# Designing a minibinder for a Yersinia fimbrial subunit

A leucine set among the threonines and aspartates of a loop marks this site on alpha-related fimbriae minor subunit 1 from Yersinia aldovae. Beside it, strands present small nonpolar residues and several polar ones. The binder is an 84-residue miniprotein. Every structure and outcome here, however plausible, is computed rather than measured.

Target sequence: MKKTLLSIVTMAILASSSVYAASVNKDIDVEVEVLSSVKMTMTSPTGVEIKQLKLDYDTTLGDGNYNISQPIEISSINGYNKVKLRLAEEFKLEESSGTGKEFTAVGVMVGGLAIDHTTDQTINLANGKANQVLTVAGKASVDALDGEVYTGTVKLVMEPSA

Starting binder: QAMSREELIKLLRRLKKKFKNKKKMSKRRRRVLLFFISLLLKAGGFIAAANMAEPDNDNGDADEEVDAEEFREILSKLIEALQQ

Modelled complex:
């Protein structure tokens, strides 16, 4: 039957497109907030303030794994020698329309140090500055669907010291 | 929803196969992959294994090429740890 043959070809094309689209076609938008008792900034190496990141699908890991690595410069007004970093709260990535779906694993890393909300990490500053790489990573749940948008906020607490 | 022990072993074996013949990789890429593996292990409750995967805090150039064999060795040790 000609209609049956067309349906088979159509399903194969759509299935291939759906599989590829399902593995990479999600918007993962991360807002970044810097919190400190003194004036601190976090910029790109060229001075642009970093407020949002979009995670990219990781084709090496596959299976719903997303990440982004952003070069950053951490700066303070004064010439502090160290900064302690932590998250103000647990980082989560949640589906934006209120379905309750969320990423099953998420994390934040600065300069190879995992940053969470329970422990401080320390980075050395030179003349109040440090050049590092901010990495945000996560795994979408197996029930995540094409066209879904996931959002979250990295609330990065920075407390400089001598 | 966390990955099971068997799913994690399968992932680690697949990664080991992808890097079987690689001599070099970027330090940034190794760091990101190990960090992510540690997140998946932690989410699955495999805390001791996750600590073995934690990336080092090396201040070297992130684009520096490093030996991929160390990455493969870490993957092998993680698989071993999960099989106990």
């Amino acid at each position: 039957m000609k209609k049956t043959l067309l349906s088979i070809v159509t399903m194969a094309i759509l299935a291939s497109s759906s599989v590829y689209a399902a593995s990479v076609n999600k918007d993962i938008d991360v807002e970044v907030e810097v919190l400190s008792s003194v004036k601190m900034t976090m910029t790109s190496p060229t001075g642009v303030e970093i407020k949002q990141l979009k995670l990219d699908y990781d084709t090496t890991l596959g299976d719903g794994n997303y990440n982004i690595s952003q070069p950053i410069e951490i700066s303070s007004i004064n010439g502090y020698n160290k900064v302690k970093l932590r998250l103000a709260e647990e980082f989560k990535l949640e589906e934006s329309s209120g379905t309750g779906k969320e990423f099953t694993a998420v994390g934040v890393m600065v300069g190879g140090l995992a940053i969470d909300h329970t422990t401080d990490q320390t980075i050395n500053l030179a003349n109040g500055k440090a050049n590092q790489v901010l990495t945000v990573a996560g795994k979408a749940s197996v029930d995540a669907l094409d066209g879904e948008v996931y959002t979250g906020t990295v609330k990065l607490v920075m407390e400089p010291s001598a | 929803q966390a990955m099971s022990r068997e799913e994690l072993i399968k992932l680690l074996r697949r990664l080991k196969k992808k890097f079987k013949n690689k001599k070099k990789m970027s330090k940034r890429r190794r760091r990101v992959l190990l960090f992510f593996i540690s997140l998946l292990l932690k989410a699955g409750g495999f805390i001791a294994a996750a600590n073995m995967a934690e990336p080092d805090n090396d201040n070297g150039d992130a684009d520096e090429e490093v030996d991929a064999e160390e990455f493969r060795e870490i993957l092998s040790k993680l698989i071993e740890a999960l099989q106990q």

Binder helix 1 meets the target loop around L61, while helix 2 lies across the strands. Replacements always name binder residues, and the partners they touch belong to the target. Each design is compared with the working design, which changes only when a variant ranks higher.

## Design 1

Q: Binder L15 touches T60 and L61, F35 covers G107–M109, A114 and A137, and V32 and P55 make only glancing contacts. What does L15V+V32H+F35W+P55H do?

A: It ranks higher and becomes the working design. V15 keeps L61, H32 reaches M109, W35 covers most of the same patch, and H55 has no lasting partner. Packing around M109 may help, but no replacement is tested alone.

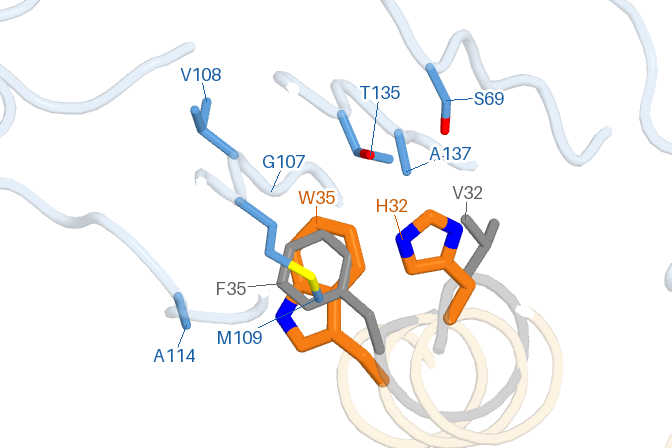
F35W and V32H near target G107–M109 and T135, with old side chains gray, new ones orange and target residues blue. These views use one predicted model apiece and draw its polar contacts as dashes; the text counts only contacts that most of the models share.

## Design 2

Q: In helix 2, R28 grazes V133, L33 rests on T60 and L61, and L39 lies over V106 and G107. How does R28V+L33A+L39F fare?

A: The predicted loss is large, and no reliable binding arrangement emerges. Alanine may remove support from the target loop, while phenylalanine may crowd the strand.

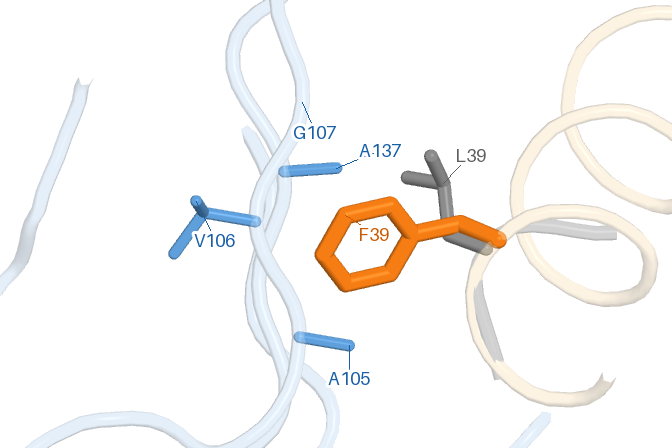
L39F, laid onto the earlier design's pose, beside target A105–G107 and A137.

## Design 3

Q: L11 in helix 1 contacts D63, and R28 just reaches V133. What follows from L11I+R28A?

A: It ranks far lower. I11 still touches D63, A28 loses touch with the target, and binder H32 and F36 shed some contacts. These modest shifts do not explain so large a drop.

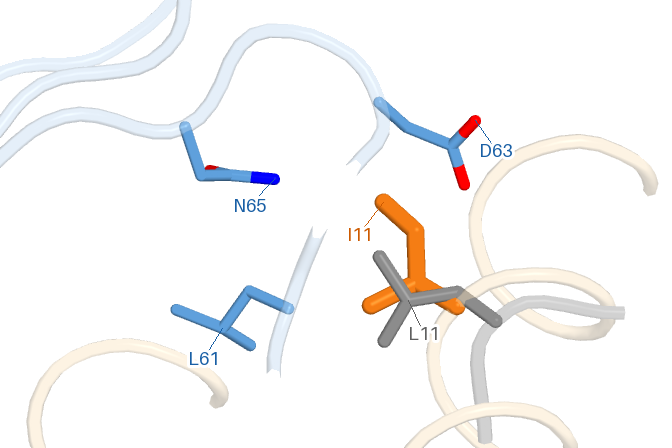
L11I near target L61, D63 and N65.

## Design 4

Q: Binder R14 forms a salt bridge with D63 and a hydrogen bond to the L61 backbone. In helix 2, I37 brushes L61 and A43 meets A105. What about R14T+I37F+A43L?

A: The calculation strongly disfavors it and cannot place the binder reliably. Threonine lacks arginine's charge and reach, a likely cost, though the two bulkier residues could also contribute.

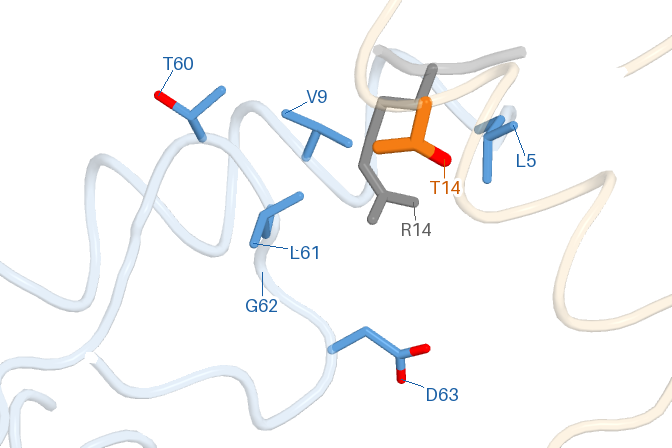
R14T beside the target's T60–D63 loop.

## Design 5

Q: With R14 in place, how does I37D+A43L do at the positions facing L61 and A105?

A: It brings a large predicted loss, again without a dependable pose. A charge beside target L61 may be costly, and leucine may not fit against A105. The two effects cannot be separated.

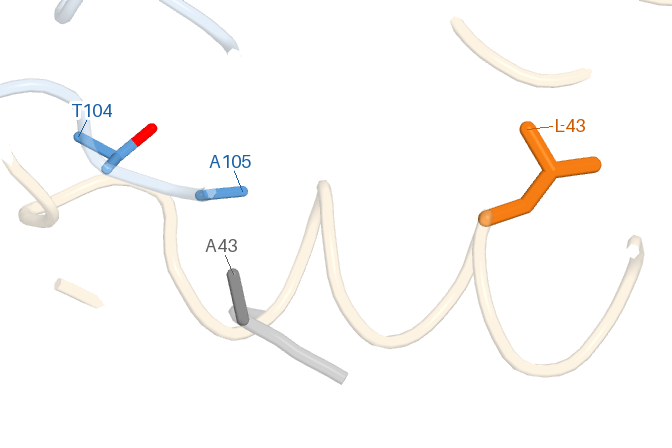
A43L, laid onto the earlier design's pose, near target T104 and A105.

## Design 6

Q: Binder K18 hydrogen-bonds to the T59 backbone, L39 covers V106 and G107, and loop residues Q1 and N59 skim the target. Where does Q1S+K18I+L39I+N59Q rank?

A: Far lower. I18 touches T60 but cannot make lysine's hydrogen bond, and I39 only grazes the strand. Branching close to the backbone may suit position 39 poorly.

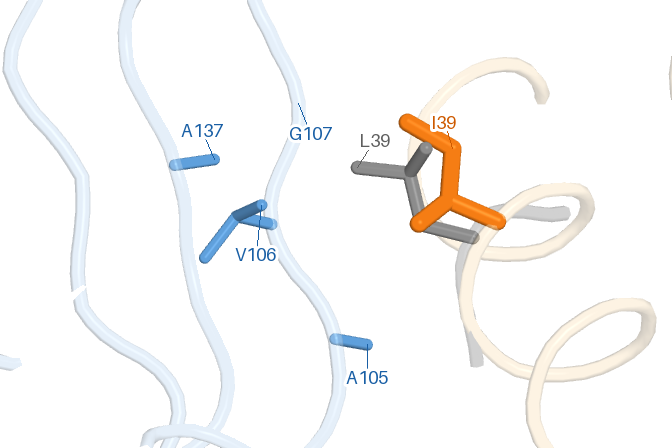
L39I against target A105–G107 and A137.

## Design 7

Q: Binder M3 lies against D63 and K139, A43 meets A105, I37 brushes L61, and N59 brushes L113. What is the effect of M3K+I37M+A43V+N59D?

A: It is predicted to destabilize the complex greatly. K3 and D59 find no stable partners, and V43 makes only faint contact. Repulsion between binder K3 and target K139 is one possible cause.

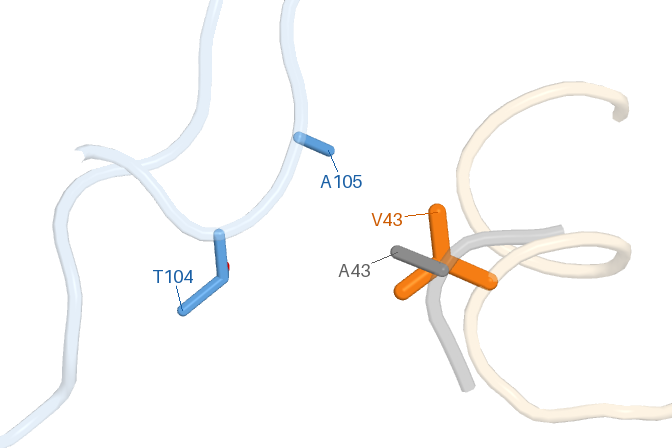
A43V next to target T104 and A105.

## Design 8

Q: Binder A43 sits on A105, with N59 at the edge of L113. How does A43Y+N59Q compare?

A: It ranks lower. Y43 touches T104 and A105 and hydrogen-bonds to the V106 backbone, while Q59 stays peripheral. The contacts do not explain the loss, a reminder that added interactions need not improve a design.

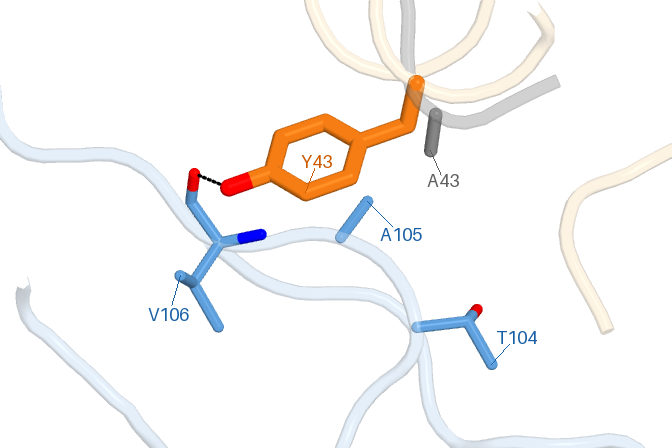
A43Y alongside target T104–V106.

## Design 9

Q: In helix 2, F36 contacts L61, N67, T135 and A137, and L40 contacts N65 and K139. What happens with F36Q+L40N?

A: The result is a predicted gain, and both replacements are carried forward. Q36 keeps L61 and A137 while hydrogen-bonding to N65, N67 and the Y66 backbone. N40 bonds to N65 and touches A105. Amides both donate and accept hydrogen bonds, so they probably satisfy this polar patch better than hydrocarbon side chains can.

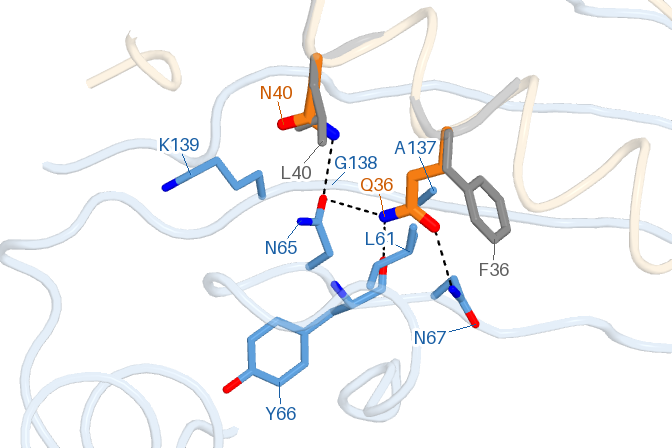
F36Q and L40N among target L61, N65–N67 and A137–K139.

## Design 10

Q: Binder R29 hydrogen-bonds to T60, R31 rests on G112, and N40 bonds to N65. How is R29Y+R31K+N40F judged?

A: It is strongly disfavored by the calculation. Y29 and K31 keep those partners, but F40 trades its hydrogen bond for packing, and neighboring Q36 loses its bonds to N65 and Y66. The ring probably disrupts the polar network.

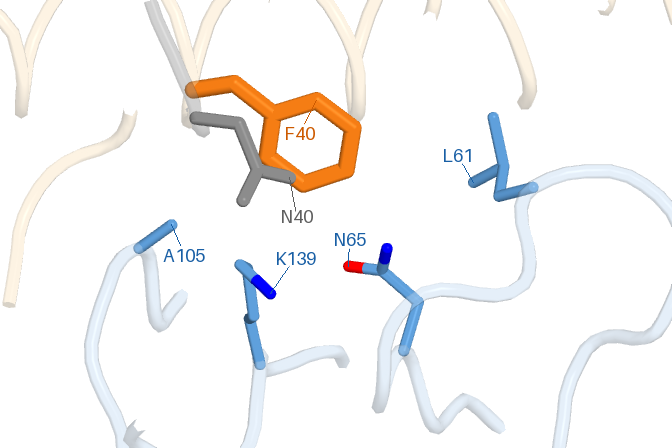
N40F near target L61, N65, A105 and K139.

## Design 11

Q: Binder E7 has no regular partner, L11 touches L61 and D63, K18 bonds to the T59 backbone, and R29 bonds to T60. What comes of E7K+L11Y+K18R+R29G?

A: A predicted loss. Y11 and R18 form new hydrogen bonds to the target loop, but G29 loses T60 and binder R14 loses its bond to L61. The new bonds may not repay those given up, and glycine may weaken helix 2.

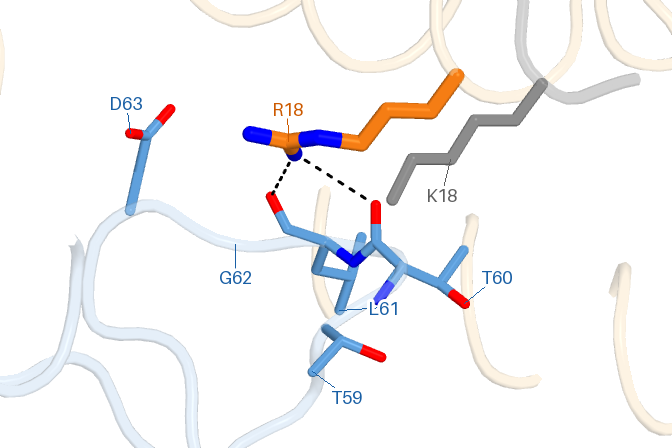
K18R along target T59–D63.

## Design 12

Q: Binder L33 rests on T60 and L61, Q36 bonds to N65–N67, L39 covers A105–G107, and the binder's D58 skims G111–L113. How does L33N+Q36R+L39F+D58L fare?

A: It ranks far lower, with no trustworthy placement. Arginine may be unable to reproduce glutamine's network. As in design 2, L33 is removed and F39 introduced, so both remain suspects.

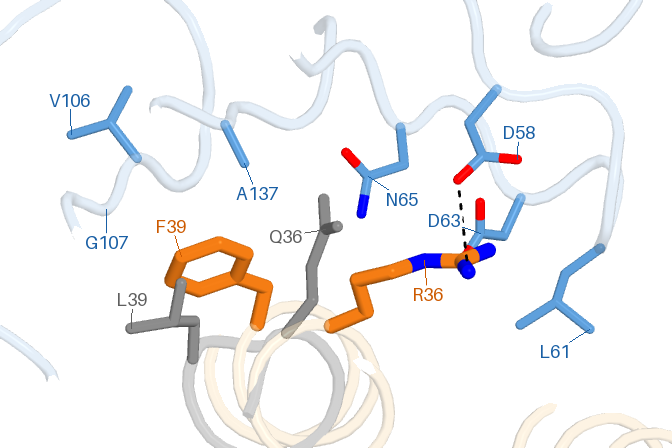
Q36R and L39F near target L61, N65, V106 and G107.

## Design 13

Q: Binder W35 covers G107–M109, T135 and A137, N59 lightly meets G111, L113 and Q132, and D61 has no lasting contact. What does W35F+N59D+D61S change?

A: The ranking is essentially unchanged, and the working design stays. F35 still covers G107–M109, and D59 settles against G111 and G112. Either aromatic ring seems able to fill the space over the glycine.

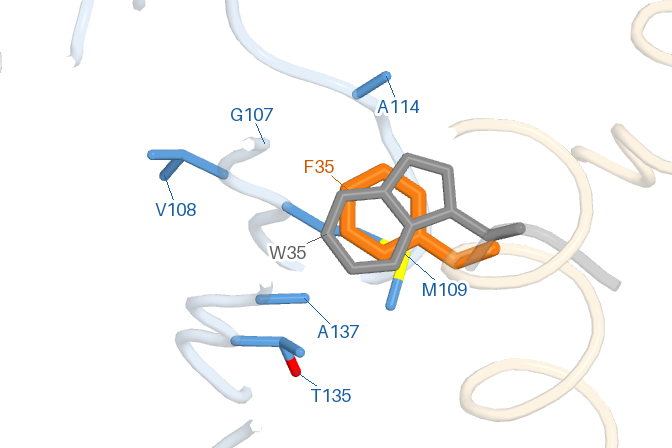
W35F over target G107–M109, A114, T135 and A137.

## Design 14

Q: Binder R28 grazes V133, H32 grazes S69, M109 and T135, and W35 lies over G107–M109. Where does R28Q+H32V+W35F land?

A: It is predicted to stabilize the complex and becomes the working design. Q28 hydrogen-bonds to S69 and T135 and rests on V133. V32 meets N67 and F35 reaches A114, both restoring starting residues. Glutamine's pairing with the target hydroxyls plausibly helps, though its effect is not isolated.

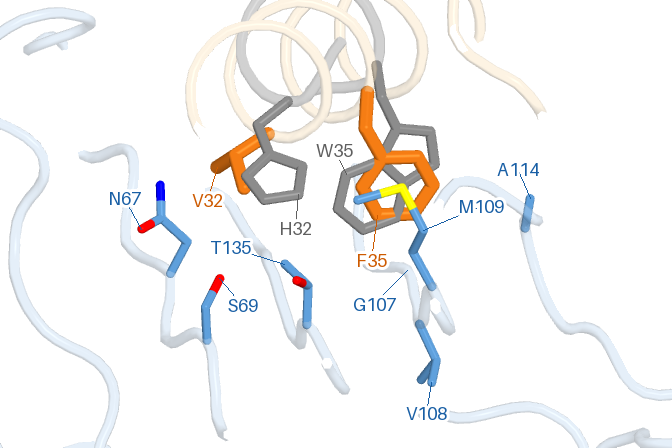
W35F and H32V near target N67, S69, G107–M109 and A114.

## Design 15

Q: Binder L11 skims L61, D63 and N65, R31 touches G111 and G112, F35 covers G107–M109, and Q36 bonds to N65–N67 and G138. What about L11A+R31V+F35L+Q36E?

A: The calculation disfavors it. L35 covers less surface, and E36 keeps only the hydrogen bond to N67 while approaching the like-charged target D58. Repulsion may contribute, as may the loss of binder R14's salt bridge.

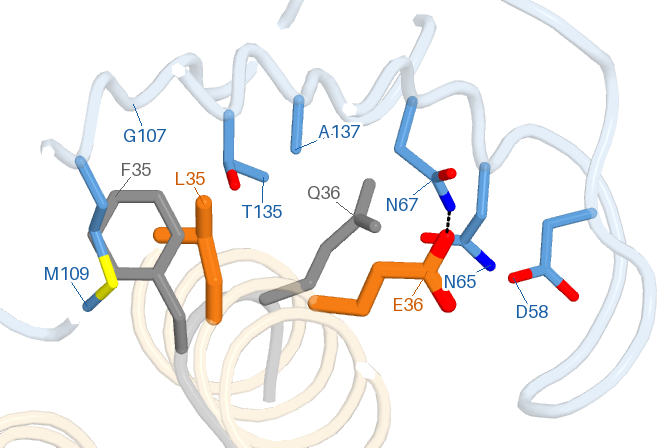
Q36E and F35L near target D58, N65, N67, G107 and M109.

## Design 16

Q: Along helix 2, V32 touches N67, L33 touches T60 and L61, L39 covers A105–G107, and N40 bonds to N65. How does V32I+L33A+L39I+N40D rank?

A: Lower. D40 gains a salt bridge to K139 but gives up N65, A33 scarcely reaches the loop, and I39 shifts off G107. Binder R14 also loses its salt bridge. The new charge pair apparently cannot offset these changes.

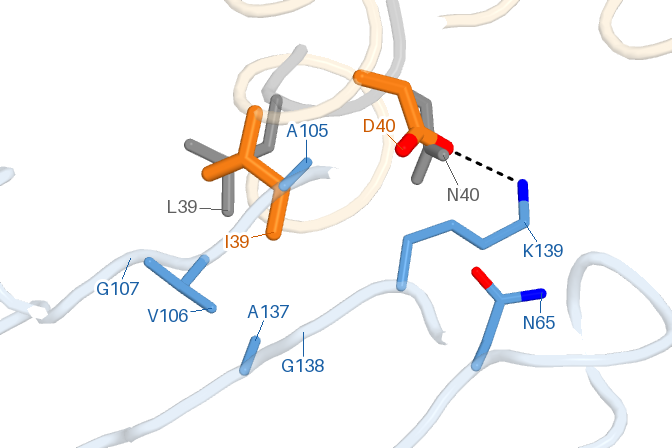
L39I and N40D among target N65, A105–G107 and A137–K139.

## Design 17

Q: Binder L11 lies loosely by D63, Q36 bonds to N65–N67 and G138, and N59 contacts L113 and Q132. What results from L11R+Q36F+N59D?

A: A large predicted loss. R11 gains a salt bridge to D63 as R14 loses its own, D59 disengages, and F36 packs without hydrogen bonding. Together with design 9, this suggests that position 36 benefits from an amide.

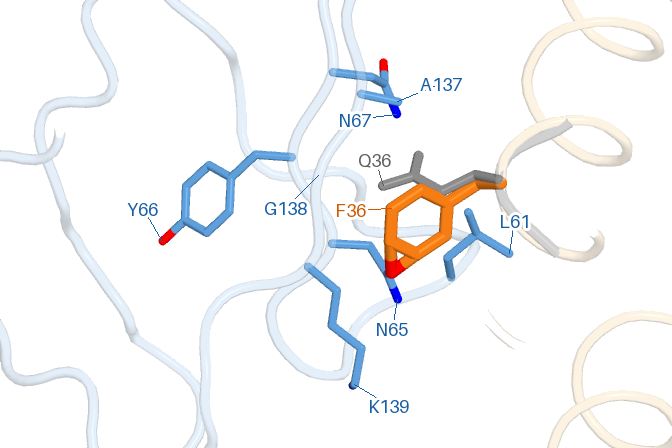
Q36F amid target L61, N65–N67 and A137–K139.

## Design 18

Q: Binder Q1 touches S141, and L39 covers A105–G107. What does Q1T+L39M do?

A: It ranks about level and is not kept. T1 makes only light contacts, while M39 retains A105 and G107. Flexible methionine seems to fit much as leucine does.

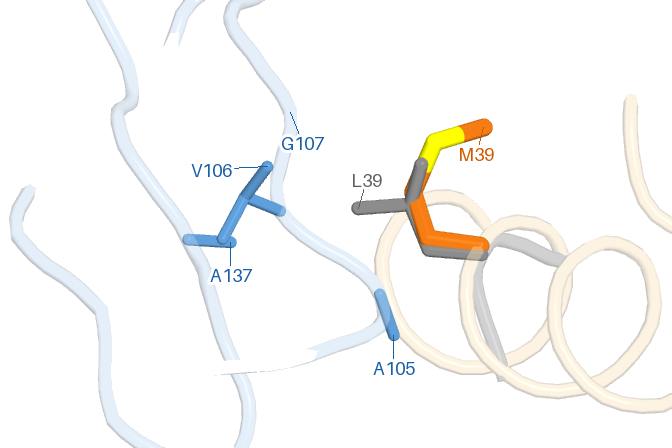
L39M against target A105–G107 and A137.

## What the target wants

The overall best is design 14, which ranks far above the start and has a confidently predicted interface. Its net replacements are L15V+R28Q+F36Q+L40N+P55H.

Final binder: QAMSREELIKLLRRVKKKFKNKKKMSKQRRRVLLFQISLNLKAGGFIAAANMAEHDNDNGDADEEVDAEEFREILSKLIEALQQ

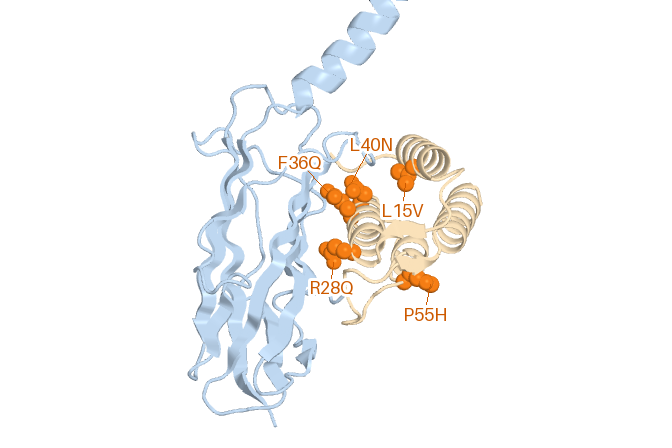
The final complex, with the target pale blue, the binder pale orange and side chains that differ from the start as orange spheres.

The predictions favor neutral amides facing the polar strands: binder Q36 and N40 around target N65–N67, and Q28 at S69 and T135. For the nonpolar patch around target G107, they favor an aromatic ring at binder position 35, leucine or methionine at 39, and alanine at 43. At the target loop, favored designs keep L33 against T60 and L61, with long, basic R14, K18 and R29 reaching the aspartates and backbone.

Designs rank lower with charged or aromatic residues at 36 or 40, phenylalanine or isoleucine at 39, larger residues at 43, or alanine or asparagine at 33. Because replacements always come in combination, these patterns are guides to what to avoid, and each position's share remains an inference.